Target, a DUF4248 domain-containing protein from Bacteroides (possibly a single domain of it): MEEKFKPKSYSKTELSRKYNPHLCDRSAQRTLMKWIEHNKELSEQLICTGFSKMDRLFTPRQVQLIVSFLGEP

Starting antibody Fv: VH: QVQLVQSGAEMKKPGSSVKVSCKASGGTYTYYRTDWVRQAPGQGLEWMGGIFVEVDITKYAEKFQGRLTITADRATNTAYMELSSLRFEDTAIYYCARTIGRKPFIRPLQYWGQGTLVTVSS VL: DIVMTQSPLSLPVTPGEPASISCRSNQSLLFVNGNNYLNWYLQRPGQSPQVLIYFASDRYPGVPDRFSGSGSGTDFTLKISRVEAEDVGVYYCMQDLQFPLTFGPGTKVDIK

Here is the predicted structure of the unmutated complex.
Amino acid sequence: MEEKFKPKSYSKTELSRKYNPHLCDRSAQRTLMKWIEHNKELSEQLICTGFSKMDRLFTPRQVQLIVSFLGEP
Amino acid sequence: QVQLVQSGAEMKKPGSSVKVSCKASGGTYTYYRTDWVRQAPGQGLEWMGGIFVEVDITKYAEKFQGRLTITADRATNTAYMELSSLRFEDTAIYYCARTIGRKPFIRPLQYWGQGTLVTVSS
Amino acid sequence: DIVMTQSPLSLPVTPGEPASISCRSNQSLLFVNGNNYLNWYLQRPGQSPQVLIYFASDRYPGVPDRFSGSGSGTDFTLKISRVEAEDVGVYYCMQDLQFPLTFGPGTKVDIK
């Protein structure tokens, strides 16, 4: 993946598929949320932004947090 | 290629502060993390803290909390550490190290600066 | 905090012979993504540390294939299949699973 990642708003599905392009949408979402939930610092930072696991979108700030802690997809 | 150049050696007295800079060049990725690691004479490596530059989040080892401040200036691609209330045991080489977040799993401490010797003596 | 230990702390070697360094953590370094967050660094005399291995076994680009890492969970090994003179220095393992990042005490590899 040589393409530069752009920190914009993403749907949960869209970002999840970038991290796990070979999984179906539900599995990709579940996997990304599992990674977030098990990263204590990232989880705490996302909570501070008002993130809820029920949200369907990540804001640009939330995307920046995710890629800063997990790396670019 | 990322290259990290640190500021020069410092001679300090106990109770004073030191500020060390770390300028990066040649990087092509926007999501950098810069960490500071020190090494006392004849000793191993000790992580002090780091900054997630794009989101301006800092983390400190507990022993340095309260006297270590890490900052970054994205415009100059430079990170700084400032250590206050210096003690004799703070005599060490201070390294900056940078992480490129180009894959889904972070691989820290990829690129290292040349080190900055800080000597604390009276 | 995750405590890292290494053995041996000093390892005299003969050029051309294999070498092996052990690293242990007091907590599992295996994350839910399947990776072990264990890294190996070499600090040659008078130089800054340089990375050798990520994720227990992945060589950083440009690192010779005589260096190999293995292990999972709490038990990790760095092997040098045939030691060369340029391999002298101090080898550190380091975990980056959680803050604070912690290093092992180092293994000094030197020609005997």
């Amino acid at each position: 993946m040589e393409e530069k990642f752009k920190p914009k708003s993403y749907s949960k599905t869209e970002l999840s598929r970038k991290y796990n392009p070979h999984l179906c949408d539900r599995s990709a979402q579940r996997t990304l949320m599992k990674w977030i939930e098990h990263n204590k610092e990232l989880s705490e930072q996302l909570i501070c932004t008002g993130f809820s696991k029920m949200d369907r979108l990540f804001t640009p700030r939330q995307v920046q947090l995710i890629v800063s802690f997990l790396g670019e997809p | 290629q990322v290259q990290l150049v640190q500021s020069g050696a410092e001679m300090k007295k106990p109770g004073s502060s030191v500020k060390v800079s770390c300028k990066a060049s040649g990087g092509t990725y926007t999501y950098y993390r810069t960490d500071w690691v020190r090494q006392a004479p004849g000793q191993g490596l000790e992580w002090m803290g780091g900054i997630f530059v794009e989101v301006d989040i800092t983390k400190y080892a507990e022993k340095f909390q309260g006297r270590l401040t890490i900052t970054a200036d994205r415009a100059t691609n430079t990170a700084y550490m400032e250590l206050s209330s210096l003690r004799f045991e703070d005599t060490a080489i201070y390294y900056c190290a940078r992480t490129i977040g180009r894959k889904p799993f972070i691989r820290p401490l990829q690129y290292w600066g040349q080190g900055t010797l800080v000597t604390v003596s009276s | 905090d995750i405590v890292m230990t290494q053995s041996p702390l000093s390892l005299p070697v003969t050029p051309g012979e294999p070498a092996s360094i052990s690293c242990r953590s007091n907590q599992s370094l295996l994350f839910v993504n399947g990776n072990n967050y264990l890294n190996w660094y070499l600090q040659r005399p008078g130089q800054s540390p340089q990375v050798l291995i990520y994720f227990a076994s992945d060589r950083y680009p440009g690192v010779p294939d005589r260096f190999s890492g293995s292990g999972s969970g709490t038990d990790f090994t760095l092997k040098i299949s045939r030691v060369e003179a340029e391999d002298v220095g101090v080898y550190y393992c380091m975990q980056d699973l959680q803050f604070p990042l912690t290093f092992g005490p180092g293994t000094k590899v030197d020609i005997k």

Numbering runs sequentially along each chain. Binder residues are marked HC (heavy chain) or LC (light chain), and unmarked residues are the target's.

The site spans helices and loops. CDR-L1 lies against helical Lys34, Trp35 and His38, while CDR-H2 follows the helix from Arg61 to Phe69. HC Tyr31 meets Gln64, Val67 and Glu72, CDR-H3 hydrogen-bonds to the C-terminal loop's backbone, and HC Lys59 forms a salt bridge with Glu41.

All structures and outcomes here come from computation, not measurement. Each design is built from and compared with the reference, the best design so far.

## Design 1

A binder with HC Y29S, HC I100D and LC Q98D is predicted to be a stronger hit than the start. HC Tyr29 only grazes Glu72, and none of the new side chains contacts the target steadily, so the benefit may be indirect. HC Tyr31 gains a hydrogen bond to the Phe5 backbone and HC Pro104 reaches Glu72, while HC Ile57 leaves Phe69. All three changes are kept.

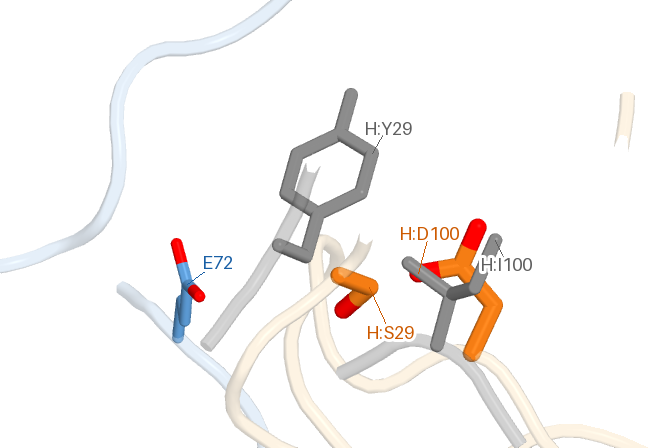
HC Y29S and HC I100D with Glu72, showing old side chains in gray, new ones in orange and the target in blue. These views use one predicted model apiece and draw its polar contacts as dashes; only those that persist from model to model count as bonds in the text.

## Design 2

When LC F31Y, LC V32I and LC L101Y are introduced, the predicted complex is weaker. LC Tyr31 keeps the ring against Trp35 and His38 and adds hydrogen bonds to the Trp35 and Asn39 backbones. LC Ile32 retains valine's partners, and LC position 101 stays off the target. These contacts do not explain the loss. The reference stands.

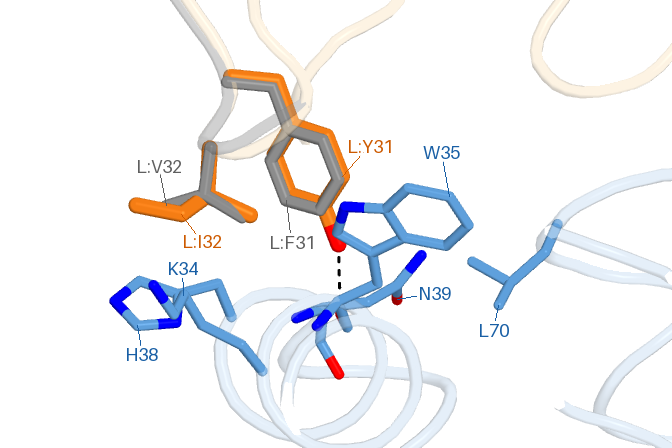
LC F31Y and LC V32I beside Lys34, Trp35, His38 and Asn39.

## Design 3

Under HC R102K, LC F31Y and LC N35L, the interface is expected to become stronger. LC Tyr31 preserves phenylalanine's contacts with Trp35 and His38 and hydrogen-bonds to the Trp35 backbone. Its hydroxyl may help anchor the ring, though design 2 shows this is no guarantee of improvement. HC Lys102 brushes Glu2 but no longer Glu72, LC position 35 stays clear, and HC Gly101 loses its backbone bond to Glu72. This becomes the reference.

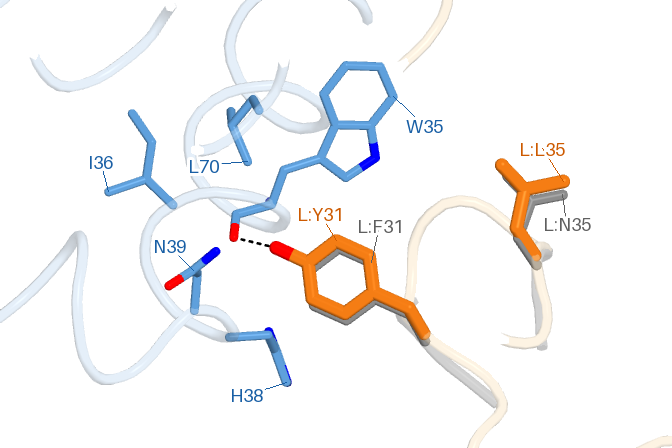
LC F31Y and LC N35L with Trp35, His38 and Asn39.

## Design 4

With HC T28R and HC V55M, the binder is predicted to be a far weaker hit and cannot be placed reliably. In the reference, HC Thr28 touches Met1, and HC Val55 nestles among Arg61, Gln64, Leu65 and Ser68, its backbone bonded to Arg61. Methionine may be too long for that helical face. Neither change is kept.

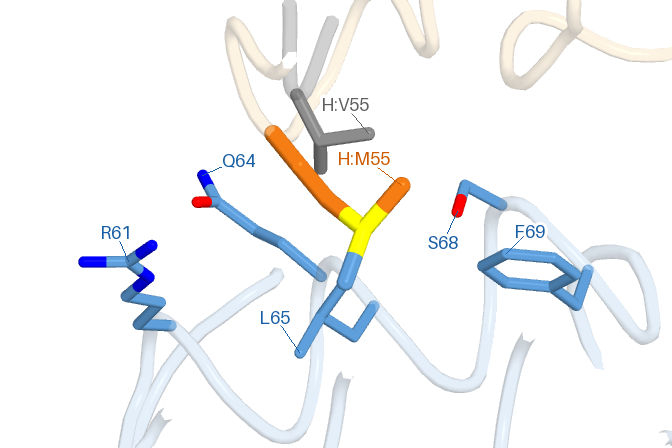
HC V55M with Arg61, Gln64, Leu65 and Ser68.

## Design 5

When HC I106V and LC Y31I are introduced, the modelled complex is far weaker, and its geometry is uncertain. The reference has HC Ile106 against Phe69, Leu70 and Gly71, and LC Tyr31 against Trp35 and His38. Shortening the first and removing the second's ring and hydroxyl could loosen both patches. The reference stays.

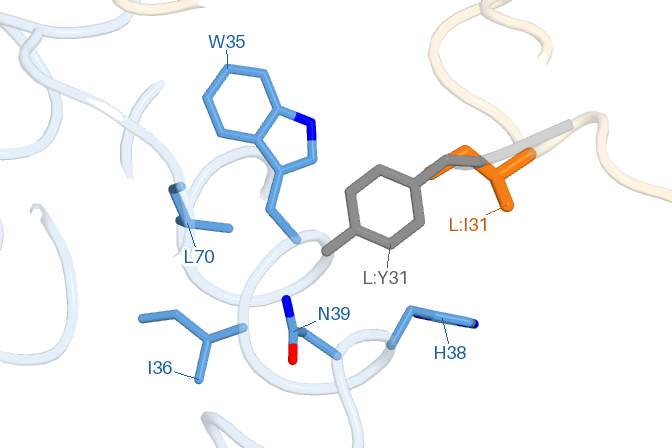
LC Y31I laid onto the earlier pose, near Trp35, His38 and Asn39.

## Design 6

Under HC F105L and LC Y31A, the computed interface becomes weaker. HC Leu105 still reaches Trp35 and makes a backbone bond with Leu70, whereas LC Ala31 gives up all of tyrosine's contacts. Other contacts shift both ways, with HC Gly101 regaining Glu72 and LC Val32 losing Lys34. The missing tyrosine seems the likelier cause, but it is not isolated. Both changes are dropped.

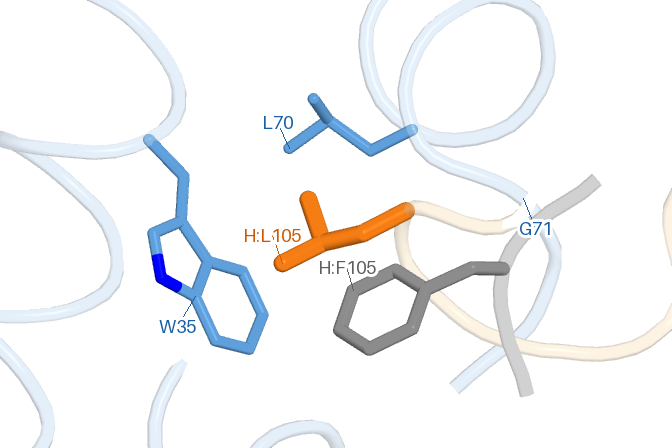
HC F105L beside Trp35, Leu70 and Gly71.

## Design 7

A binder with HC Y31W, HC I57P and HC K103R is a far weaker predicted hit, with no dependable placement. In the reference, HC Tyr31 bonds to the Phe5 backbone and fits among Phe5, Val67, Ser68 and Glu72. HC Ile57 meets Gln45, and HC Lys103 meets Pro73. Tryptophan might crowd its niche, or proline might distort CDR-H2. Nothing carries forward.

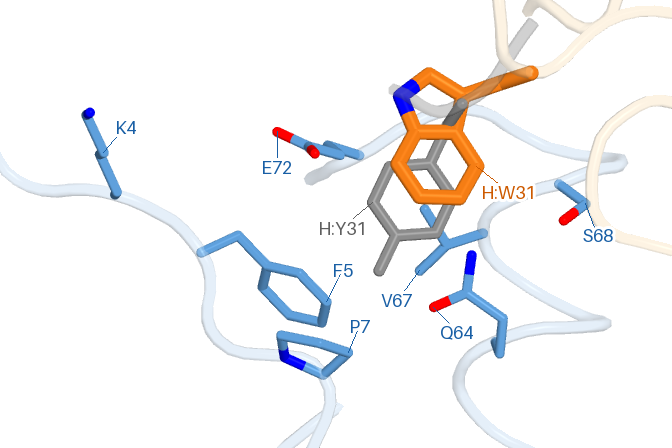
HC Y31W among Phe5, Val67, Ser68 and Glu72.

## Design 8

When HC Y31L and HC K103I are introduced, the predicted complex is far weaker and its arrangement unresolved. Leucine offers neither tyrosine's flat ring nor a hydroxyl for Phe5. Isoleucine replaces the flexible, charged lysine beside Pro73 with a branched hydrocarbon. Either could be responsible, and both are discarded.

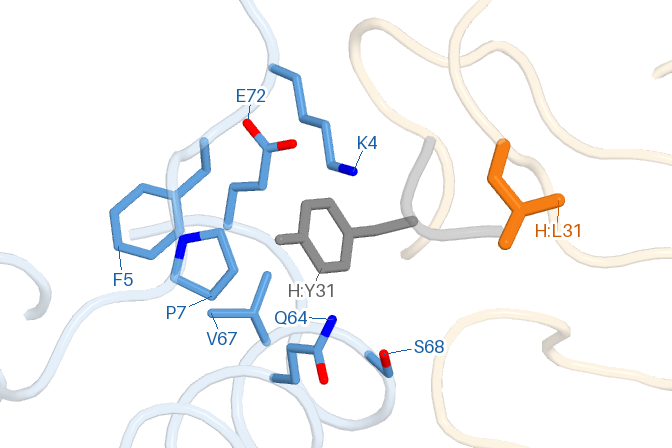
HC Y31L laid onto the earlier pose, with Phe5, Val67, Ser68 and Glu72.

## Design 9

Under HC Q110E, LC V32I and LC Y37F, the interface is predicted to become stronger. Of these positions, only LC 32 contacts the target, meeting Lys34, Trp35 and His38 before and after. Isoleucine's extra carbon may fill that surface better, although it also appears in the weaker design 2. HC Gly101 recovers its Glu72 backbone bond and HC Pro104 reaches Tyr19, while HC Tyr31 loses its Phe5 bond and HC Thr30 leaves Lys4. All three changes join the reference.

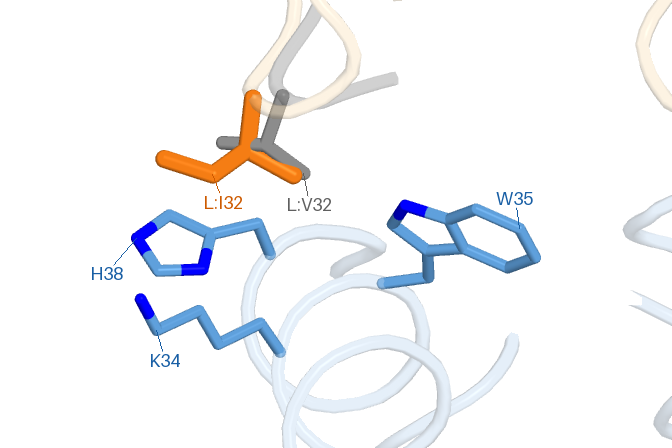
LC V32I against Lys34, Trp35 and His38.

## Design 10

A binder with HC P104L and HC F105H is computed to be a far weaker hit. HC Pro104 rests on Tyr19, Glu72 and Pro73, while HC Phe105 meets Trp35 and pairs with the Leu70 backbone. Neither replacement holds on to the target. Proline's rigidity may shape the loop tip, and histidine may be too polar beside Trp35. The reference is unchanged.

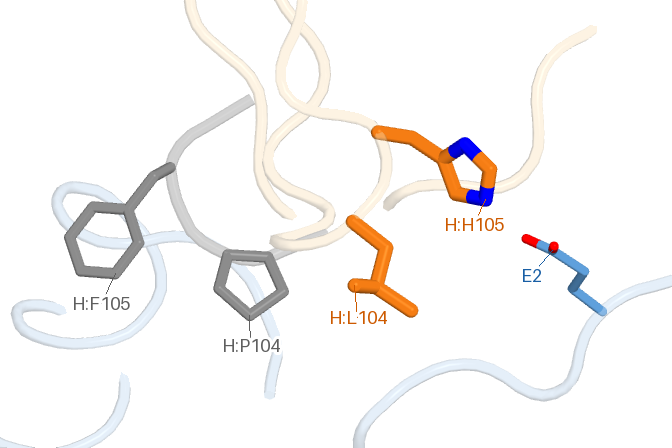
HC P104L and HC F105H with Glu2, the old binder laid onto the new pose.

## Design 11

When HC Y31F and HC R107Y are introduced, the modelled complex is far weaker, with no trustworthy pose. HC Tyr31, lying against Phe5, Val67, Ser68 and Glu72, loses only its hydroxyl. HC Arg107 merely skims Phe69, but its charge or shape might support CDR-H3. The effects cannot be separated, and neither change stays.

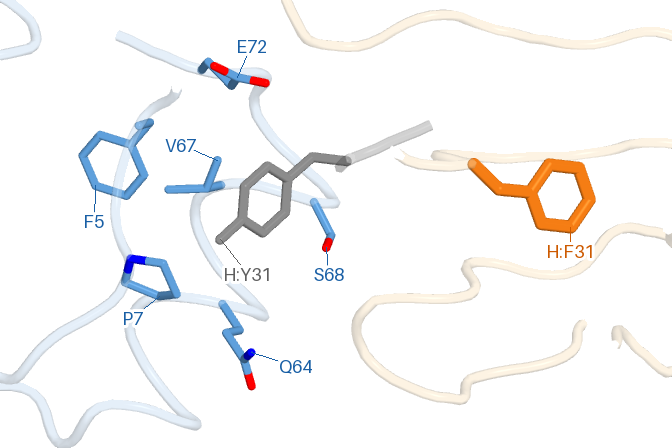
HC Y31F laid onto the earlier pose, among Phe5, Val67, Ser68 and Glu72.

## Design 12

Under HC V55I, HC R107K and LC I32V, the interface is expected to become far weaker. HC Ile55 keeps valine's contacts and adds Phe69, HC Lys107 loses arginine's faint touch on Phe69, and LC Val32 retains the same partners. Nearby, HC Glu54 loses a hydrogen bond to Gln64, and HC Tyr31 trades Ser68 for Pro7. Extra bulk may displace CDR-H2, but these shifts hardly explain so large a drop. The reference holds.

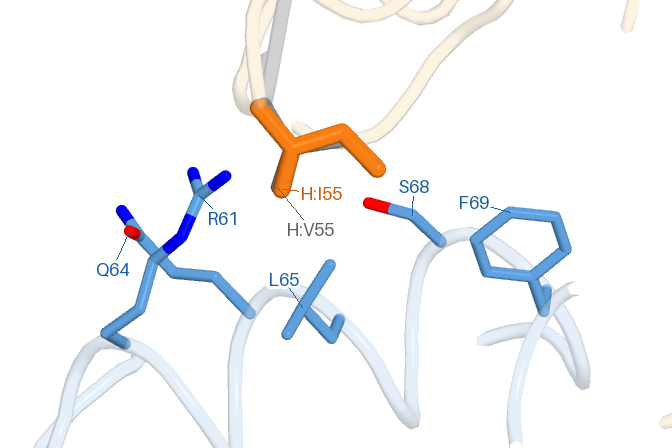
HC V55I with Arg61, Gln64, Leu65, Ser68 and Phe69.

## Design 13

With HC K103R, HC P104Y and LC F99Y, the binder is a far weaker predicted hit. HC Tyr104 meets Trp35 instead of proline's Tyr19, Glu72 and Pro73, and HC Arg103 loses lysine's light contact with the C-terminal loop. HC Phe105 loses its Leu70 bond, and LC Tyr31 no longer rests against Trp35. LC Tyr99 adds a hydrogen bond to its existing partner Glu41, apparently too little to offset a rearranged CDR-H3. None is retained.

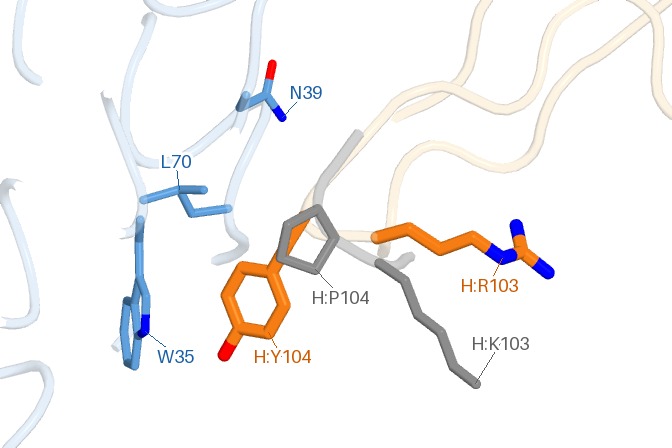
HC P104Y and HC K103R with Trp35, Asn39 and Leu70, the old binder laid onto the new pose.

## Design 14

When HC T30H, HC Y31F and HC F52I are introduced, the computed complex is weaker. HC His30 comes just within reach of Lys4. HC Phe31 keeps Val67 and Glu72 but swaps Phe5 and Ser68 for Pro7 and Gln64, while HC Ile52 keeps Phe69 and loses Ser68. Uncovering Ser68 may matter, as may losing the HC Phe105 bond to Leu70, despite new packing there. The changes are set aside.

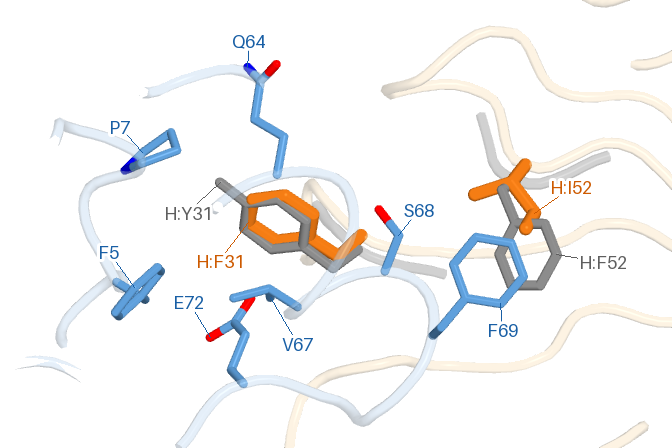
HC Y31F and HC F52I with Phe5, Pro7, Ser68 and Phe69.

## Design 15

Under HC T34I and LC L101Y, the predicted interface becomes stronger. Neither position contacts the target steadily before or after, but HC Phe105 now leans on Leu70, suggesting an indirect effect on loop support. Both changes are kept. The reference now contains every change from the weaker design 2, so their value appears to depend on the surrounding sequence.

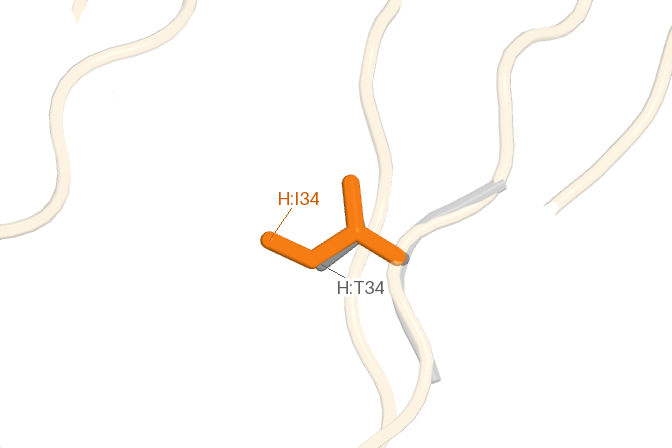
HC T34I, with no target residue near enough to draw.

## Design 16

A binder with HC P104R, LC Y31L and LC I32W is predicted to be a far weaker hit. HC Arg104 bonds to Asn20 and the Tyr19 backbone and reaches Trp35, but abandons Glu72 and Pro73. LC Trp32 keeps isoleucine's partners and adds a bond to His38, while LC Leu31 and LC Asn33 both lose Trp35. The new hydrogen bonds seemingly cannot replace the lost fit. The reference remains.

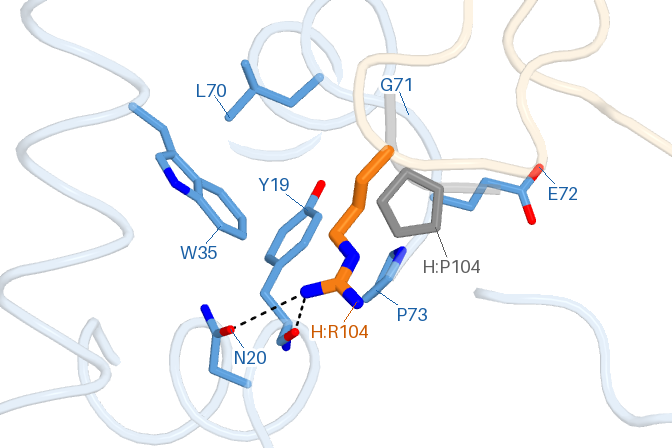
HC P104R with Tyr19, Asn20, Trp35, Glu72 and Pro73.

## Final design

Design 15 is the best overall and is predicted to bind far better than the start. It carries HC Y29S, T34I, I100D, R102K and Q110E, with LC F31Y, V32I, N35L, Y37F, Q98D and L101Y.

Final sequence: VH: QVQLVQSGAEMKKPGSSVKVSCKASGGTSTYYRIDWVRQAPGQGLEWMGGIFVEVDITKYAEKFQGRLTITADRATNTAYMELSSLRFEDTAIYYCARTDGKKPFIRPLEYWGQGTLVTVSS VL: DIVMTQSPLSLPVTPGEPASISCRSNQSLLYINGLNFLNWYLQRPGQSPQVLIYFASDRYPGVPDRFSGSGSGTDFTLKISRVEAEDVGVYYCMQDLDFPYTFGPGTKVDIK

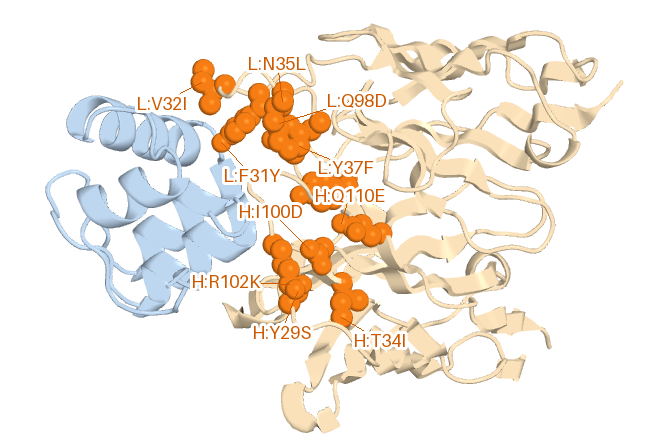
The final complex, with the target pale blue, the binder pale orange and side chains that differ from the start as orange spheres.

## What the target wants

Around Trp35 and His38, the predictions favor an aromatic ring at LC 31, here tyrosine, beside a moderately sized LC Ile32 and LC Asn33. The C-terminal loop suits a rigid HC Pro104 and a hydrophobic HC Phe105, with backbone bonds from HC 101 and 105. Along the Arg61 to Phe69 helix, they favor aromatic HC Tyr31 and HC Phe52, compact HC Val55, and HC Glu54 bonded to Gln64. HC Ile57 covers Gln45, while positive HC Lys59 and aromatic LC Phe99 meet Glu41.

They disfavor designs that remove the ring at either chain's position 31, enlarge HC Val55, replace HC Tyr31, HC Lys103, HC Pro104 or HC Arg107, or trade close packing for extra hydrogen bonds. Because changes always come in groups, these preferences are inferences. The predicted gains combine conservative changes at the interface with changes outside direct contact.